# Side-chain changes in a nanobody against a bacterial DUF1844 protein

The target was a bacterial DUF1844 domain-containing protein: MNNNELFVTLISSLTSQAWIQLGKIKNPINDTIEKNLEAASISIDMLTMIQDKTKNNLEEYESKLLDQSLSDLKMNFVFEKNKKDVVKEEEKPEEKKKDSKKKESKKK

The starting binder was a nanobody of 120 residues: QVQLVESGGGLVQAGGSLRLSCAASGFTFSDNLVAWFRRAPGKEREFVAYIDDRIGRTEYTDSVKGRFTISRDHAKNTVSLQMNSLRPEDTAVYYCAKFALRRGRVEVYWGQGTRVTVSA

The site was largely helical, with a hydrophobic patch of target I44, M75, F77, V78 and F79 and acidic residues that included target D45, D67 and D72. The binder's framework residues F37 and F47 met target M75, as did L33 and A35 of CDR1 and Y50 of CDR2. CDR2 also made polar contacts with target D67, S71 and D72, while CDR3 lay across target S41, I44, F77 and V78.

All structures and binding effects here were computed from models of the complex, not measured. Numbering is sequential along each chain, and residues belong to the binder unless marked as the target's. Each variant was compared with the working design, the best one up to that point.

## R to Y at position 54, G to N at position 104

This variant was expected to be a stronger binder than the start. In CDR2, R54 had formed a salt bridge with target D67, whereas Y54 rested against target Q51. Position 104 in CDR3 only grazed target D45 before and after. The aromatic packing may explain the gain, but neither change was tested alone. Both entered the working design.

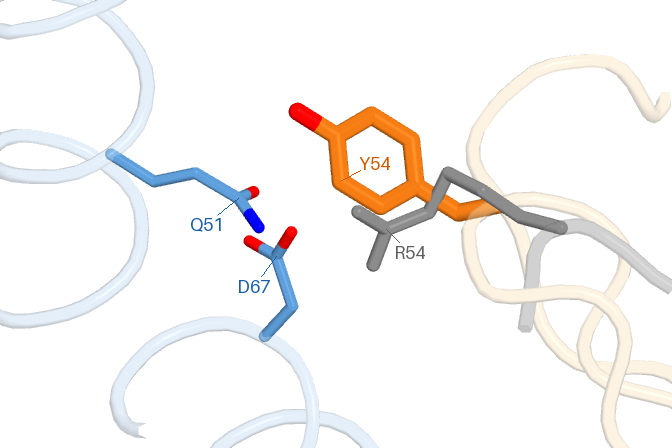
R to Y at position 54 near target Q51 and D67, with the old side chain gray, the new one orange and target residues blue. Throughout, dashed lines are the polar contacts of just the one model drawn; the text counts only contacts that most of the models share.

## D to T at position 31, N to F at position 104

These changes were predicted to weaken binding and were dropped. D31 in CDR1 had lightly touched target K74, and N104 target D45. Neither replacement held a steady contact, and the nanobody sat differently on the target. Losing such faint contacts does not readily explain that rearrangement.

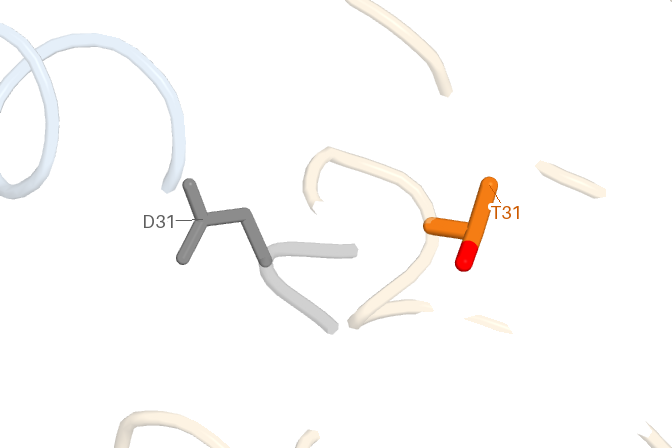
D to T at position 31, with the old binder overlaid on the new pose and no target residue close enough to draw.

## Y to K at position 54, L to Y at position 101

The pair was computed to be unfavorable and was not kept. K54 still met target Q51. In CDR3, however, L101 had lain against target D45 and T48, and tyrosine retained only the first, while V106 lost target I44. The larger ring may have fitted this part of the site poorly.

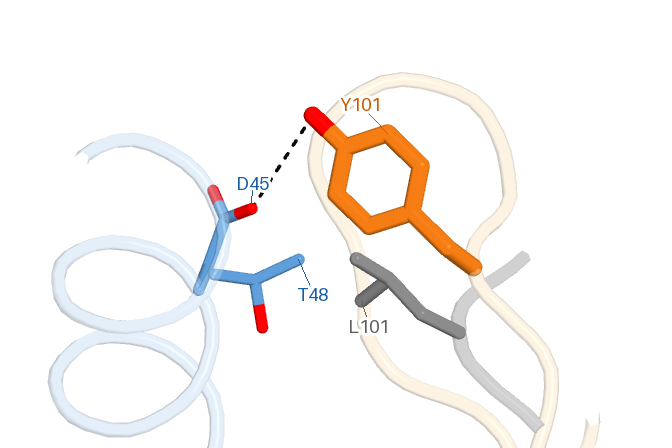
L to Y at position 101, beside target D45 and T48.

## A to M at position 97, F to W at position 99

A much weaker binder was expected from these CDR3 changes, so the working design stood. A97 had just reached target V78, and F99 had covered target I44, K74, F77 and V78. The variant could not be placed reliably on the target. Crowding from two enlarged side chains is a plausible cause.

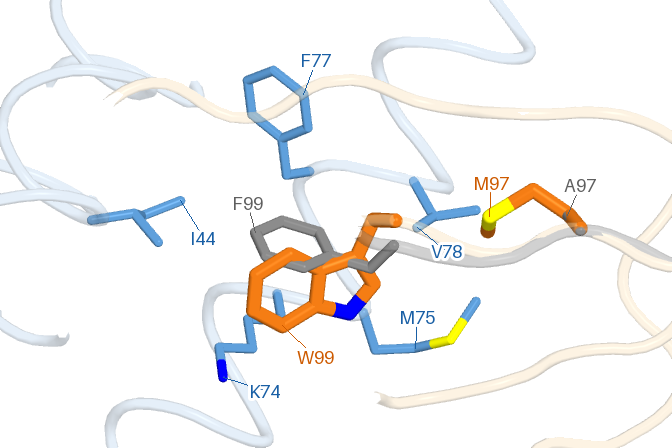
A to M at position 97 and F to W at position 99, overlaid on the earlier pose with target I44, K74, M75, F77 and V78.

## F to V at position 99, L to S at position 101

Together these changes were predicted to strengthen binding greatly, and both were carried forward. V99 kept only target K74 from the broad footprint of F99. S101 replaced leucine's packing against target D45 and T48 with a hydrogen bond to that aspartate, a natural partner for a hydroxyl.

Elsewhere, R105 gained a salt bridge to target E38, and framework E44 met target V86 while approaching the like charge of target E90. V106 lost one hydrogen bond to target S41, though the two backbones were bonded in the resulting design. Smaller side chains may have let CDR3 settle better as a whole, even with less packing of their own.

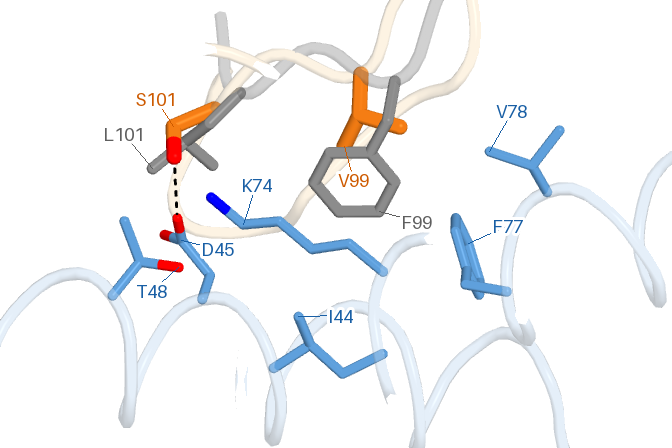
F to V at position 99 and L to S at position 101, with target I44, D45, T48, K74, F77 and V78.

## N to G at position 104, V to L at position 106

This combination was predicted to be harmless, but brought no gain and was not adopted. Position 104 stayed at the fringe of target I42 and D45. L106 preserved the backbone hydrogen bond to target S41 and the packing against target S41, I44 and F77, exchanging target D45 for K74. One aliphatic side chain apparently stood in for another.

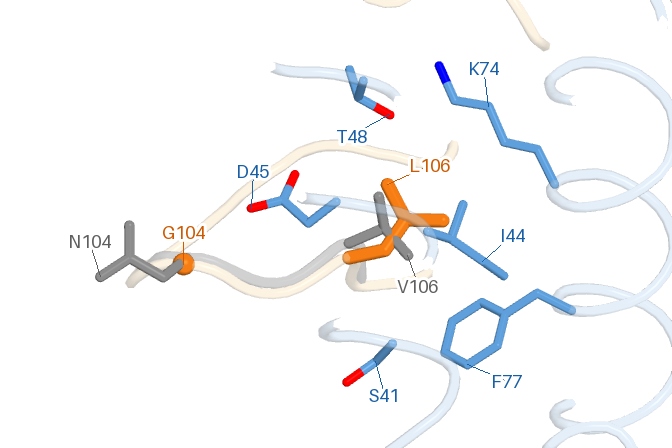
V to L at position 106 and N to G at position 104, with target S41, I44, D45, T48, K74 and F77.

## I to Y at position 55, R to H at position 105

The variant was expected to be a weaker binder and was set aside. I55 had spanned target D67, Q68 and S71; tyrosine lost the serine but hydrogen-bonded to the glutamine. H105 kept arginine's packing against target S41 and I42 and its backbone hydrogen bond to target D45, but lacked the salt bridge to target E38. Either change could have contributed.

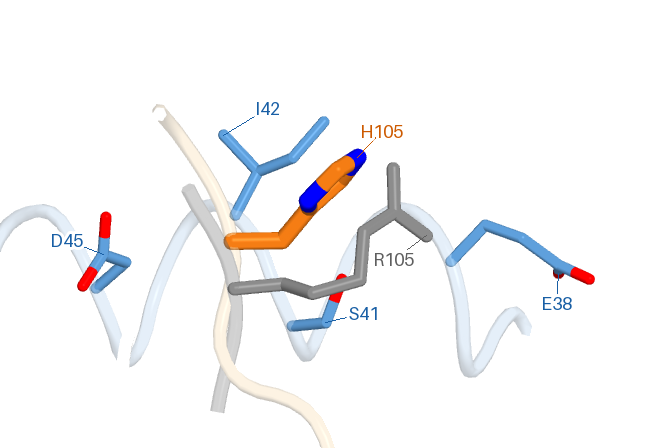
R to H at position 105, with target E38, S41, I42 and D45.

## V to D at position 99, V to S at position 106

Replacing both valines was computed to be highly unfavorable, and they were retained. V99 had contacted target K74, and V106 target S41, I44, D45 and F77. No dependable model of the new complex emerged. Aspartate can pair with lysine, but burying a charge and a hydroxyl beside the hydrophobic patch was probably costly.

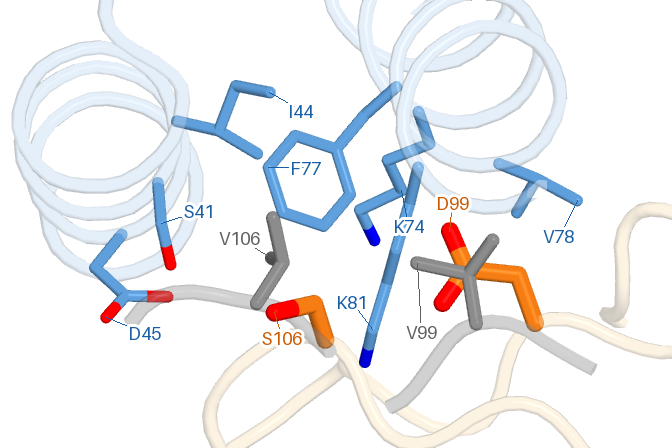
V to D at position 99 and V to S at position 106, with target S41, I44, D45, K74, F77, V78 and K81.

## D to S at position 52, R to K at position 105

These changes were predicted to weaken binding sharply and were discarded. The hydrogen bond from position 52 moved from target S71 to D67. Despite its positive charge, K105 lost the bridge to target E38 and only brushed target S41 and D45. The nanobody shifted, bringing D53 near the like charge of target D67 and separating F37 from target N82 and E44 from target V86. New contacts from L33 and Y50 to target S71 apparently did not compensate.

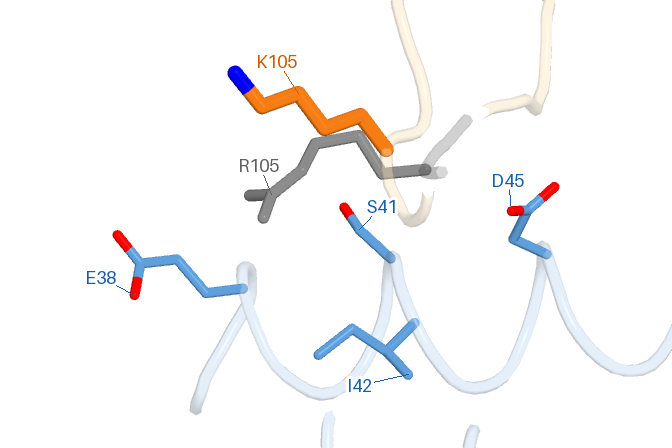
R to K at position 105, with target E38, S41, I42 and D45.

## L to W at position 33, R to N at position 57

Predicted binding was essentially unchanged, and the working design remained. W33 added target V78 to leucine's contacts with target K74 and M75. N57 traded a salt bridge with target D72 for a hydrogen bond to target Q68. Both effects may have been small, or they may have cancelled.

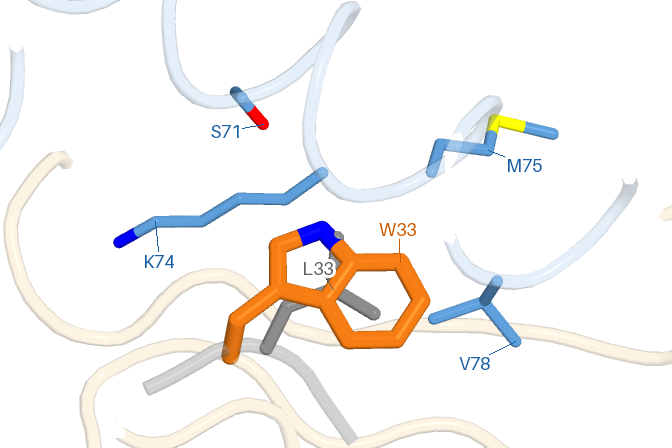
L to W at position 33, among target S71, K74, M75 and V78.

## Y to R at position 54, V to L at position 106

The pair was computed to be neutral and was not taken up. Y54 by now lay against target Q51 and D67; arginine kept the first contact and made the second a salt bridge. L106 again held target S41, I44 and F77. In this background, tyrosine seemed to have no clear advantage at position 54.

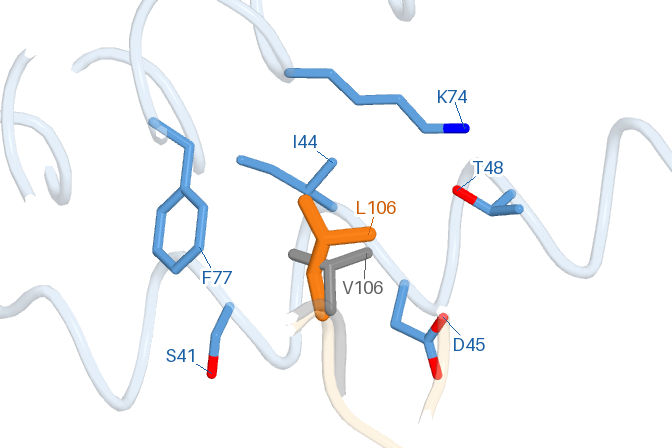
V to L at position 106, with target S41, I44, D45, T48, K74 and F77.

## R to E at position 105, V to A at position 108

These changes were predicted to be very harmful and were rejected. E105 retained just a glancing contact with target S41. V108 had packed against target F77, V78 and K81, whereas alanine scarcely reached target V78. The binder shifted, and N104 gained a backbone hydrogen bond to target D45. Repulsion from target E38 and D45 and lost hydrophobic packing are both likely explanations.

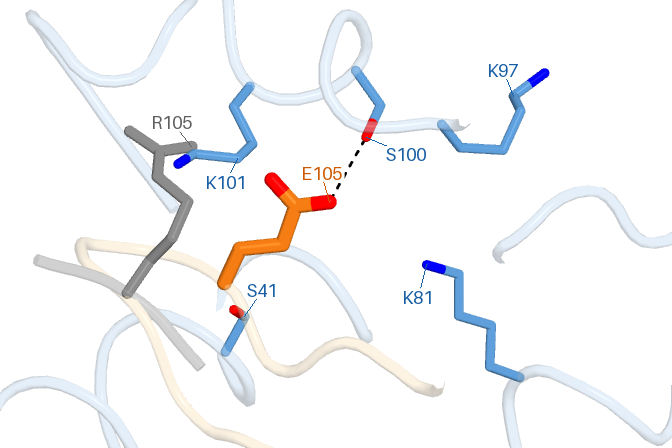
R to E at position 105, with the old binder overlaid on the new pose near target S41, K81, K97, S100 and K101.

## Y to W at position 50, R to S at position 105

This variant was expected to bind about as well as the working design, which stayed in place. W50 met target M75 as tyrosine had. S105 lost the bridge to target E38 but kept target S41, I42 and D45. That bridge thus appeared dispensable, although a new one between D31 and target K74 may have compensated.

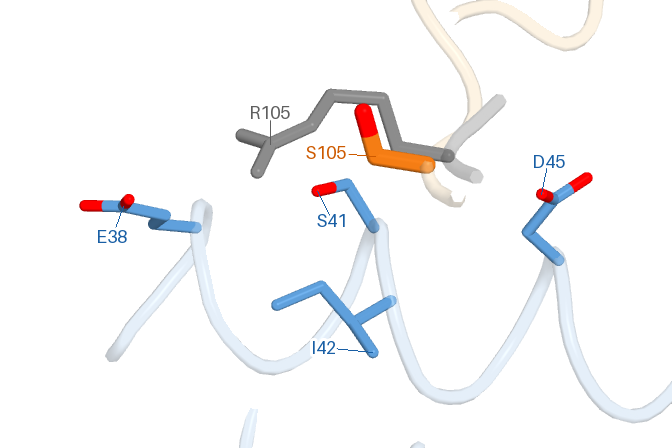
R to S at position 105, with target E38, S41, I42 and D45.

## L to V at position 33, V to F at position 108

Weaker binding was predicted, and neither change was kept. The shorter V33 lost target M75, the bulkier F108 lost target F77, and V99 came away from target K74. R57 gained a hydrogen bond to target S71 and E59 reached target M75, but the poorer fit over the hydrophobic patch probably mattered more.

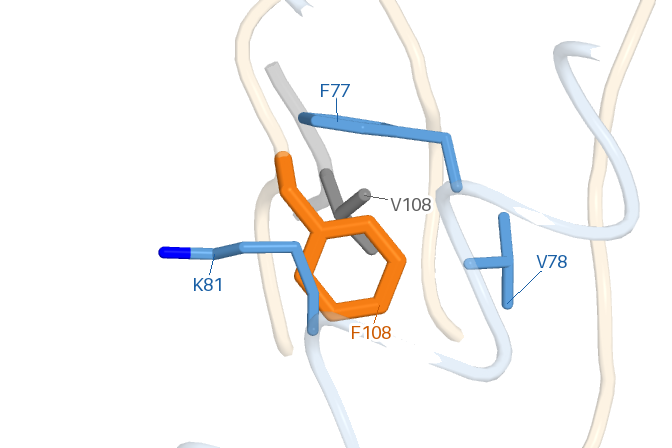
V to F at position 108, beside target F77, V78 and K81.

## A to F at position 97, V to S at position 106

The combination was computed to be strongly unfavorable and went no further. The nanobody adopted a different placement, with F97 against target V8 and S106 hydrogen-bonded to target S13. Added bulk near target V78, or lost nonpolar contact with target I44 and F77, may have disfavored the original arrangement.

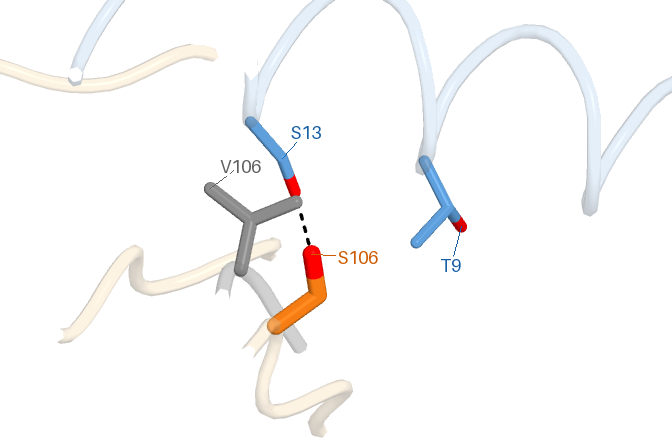
V to S at position 106, with the old binder overlaid on the new pose near target T9 and S13.

## Y to K at position 50, A to R at position 97

This variant was expected to be a far weaker binder and was dropped. Y50 had rested on target M75, and A97 had skimmed target V78. The new complex was too uncertain to assign contacts, but long, charged side chains presumably suited those nonpolar partners poorly.

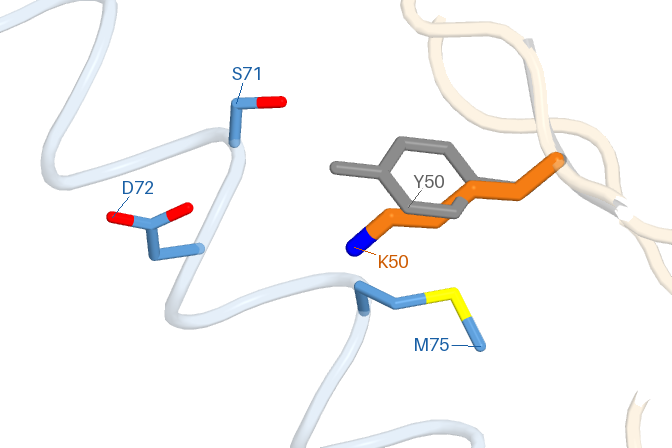
Y to K at position 50, overlaid on the earlier pose with target S71, D72 and M75.

## D to Q at position 52, R to N at position 105

The changes were predicted to weaken binding greatly and were not retained. Q52 touched target S71 without aspartate's hydrogen bond, and the binder shifted. N105 lost the bridge to target E38 but kept the same contacts as the tolerated S105. That comparison points toward position 52 without isolating it.

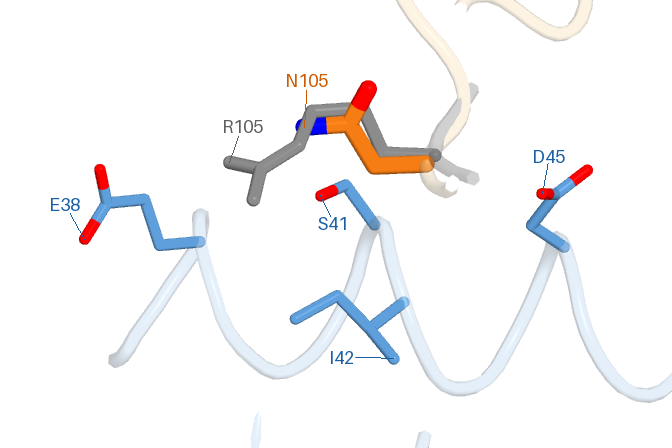
R to N at position 105, with target E38, S41, I42 and D45.

## I to H at position 55, S to Q at position 101

This pair was predicted to be harmful, leaving the working design as it was. H55 held target D67 but lost target Q68 and S71. Q101 preserved the hydrogen bond to target D45 and added target T48. Reduced packing at position 55 is the simpler explanation, though glutamine's size may also have counted.

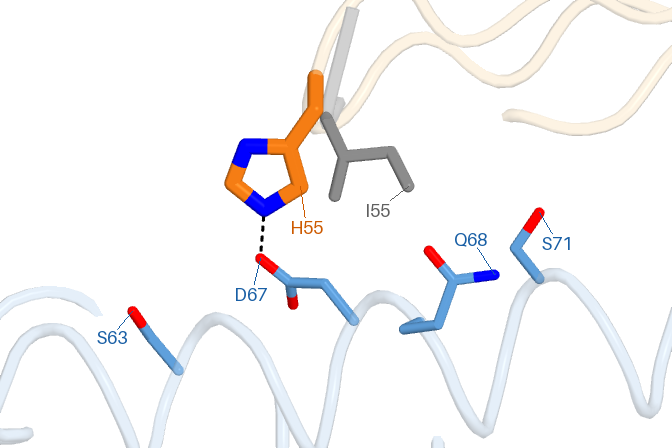
I to H at position 55, with target S63, D67, Q68 and S71.

## L to W at position 33, R to M at position 105

The computed effect was neutral, so neither change was adopted. W33 again added target V78, and Y50 gained a hydrogen bond to target S71. M105 gave up the bridge to target E38 while keeping target S41, I42 and D45, suggesting once more that charge at this position was optional.

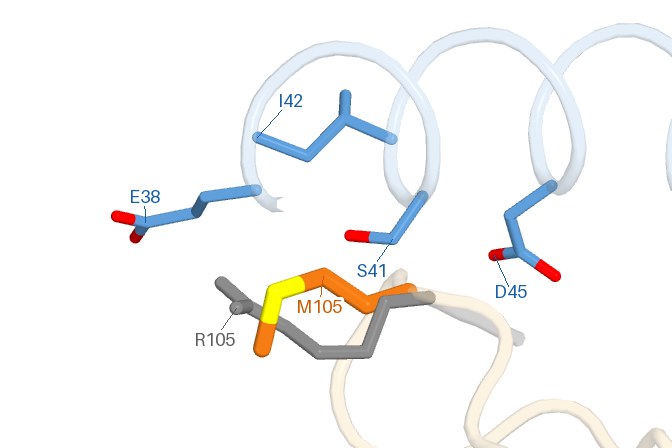
R to M at position 105, with target E38, S41, I42 and D45.

## The final design and what the target favors

The best design overall was: QVQLVESGGGLVQAGGSLRLSCAASGFTFSDNLVAWFRRAPGKEREFVAYIDDYIGRTEYTDSVKGRFTISRDHAKNTVSLQMNSLRPEDTAVYYCAKVASRRNRVEVYWGQGTRVTVSA

It carried R to Y at position 54, F to V at position 99, L to S at position 101 and G to N at position 104. Its interface was confidently modelled, and it was expected to be a much stronger binder than the start.

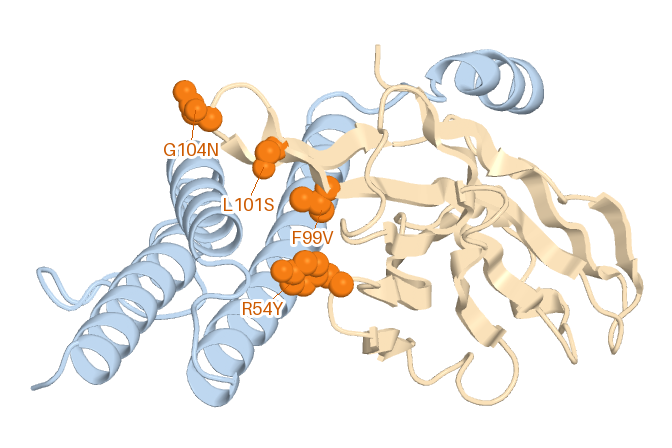
The final complex, with the target pale blue, the binder pale orange and side chains that differ from the start as orange spheres.

Because changes came in pairs, preferences at single positions remain inferences. In CDR3, the predictions favored compact side chains: alanine at 97, valine at 99 and 108, and valine or leucine at 106 around the hydrophobic patch, with serine at 101 bonding to target D45. Position 105 accepted arginine, serine or methionine against target S41 and I42.

Around target M75, they favored leucine or tryptophan at 33 and an aromatic ring at 50. Framework F37, F47 and W110 supplied further packing, and R45 bonded to target N82 and D85, though none of these was varied. In CDR2, the preferred residues were aspartate at 52, bonded to target S71, and isoleucine at 55, while 54 accepted tyrosine or arginine.

The predictions argued against bulk at 97, charged or polar replacements facing the hydrophobic patch, an acid at 105 near target E38 and D45, and loss of the hydrogen bond between D52 and target S71.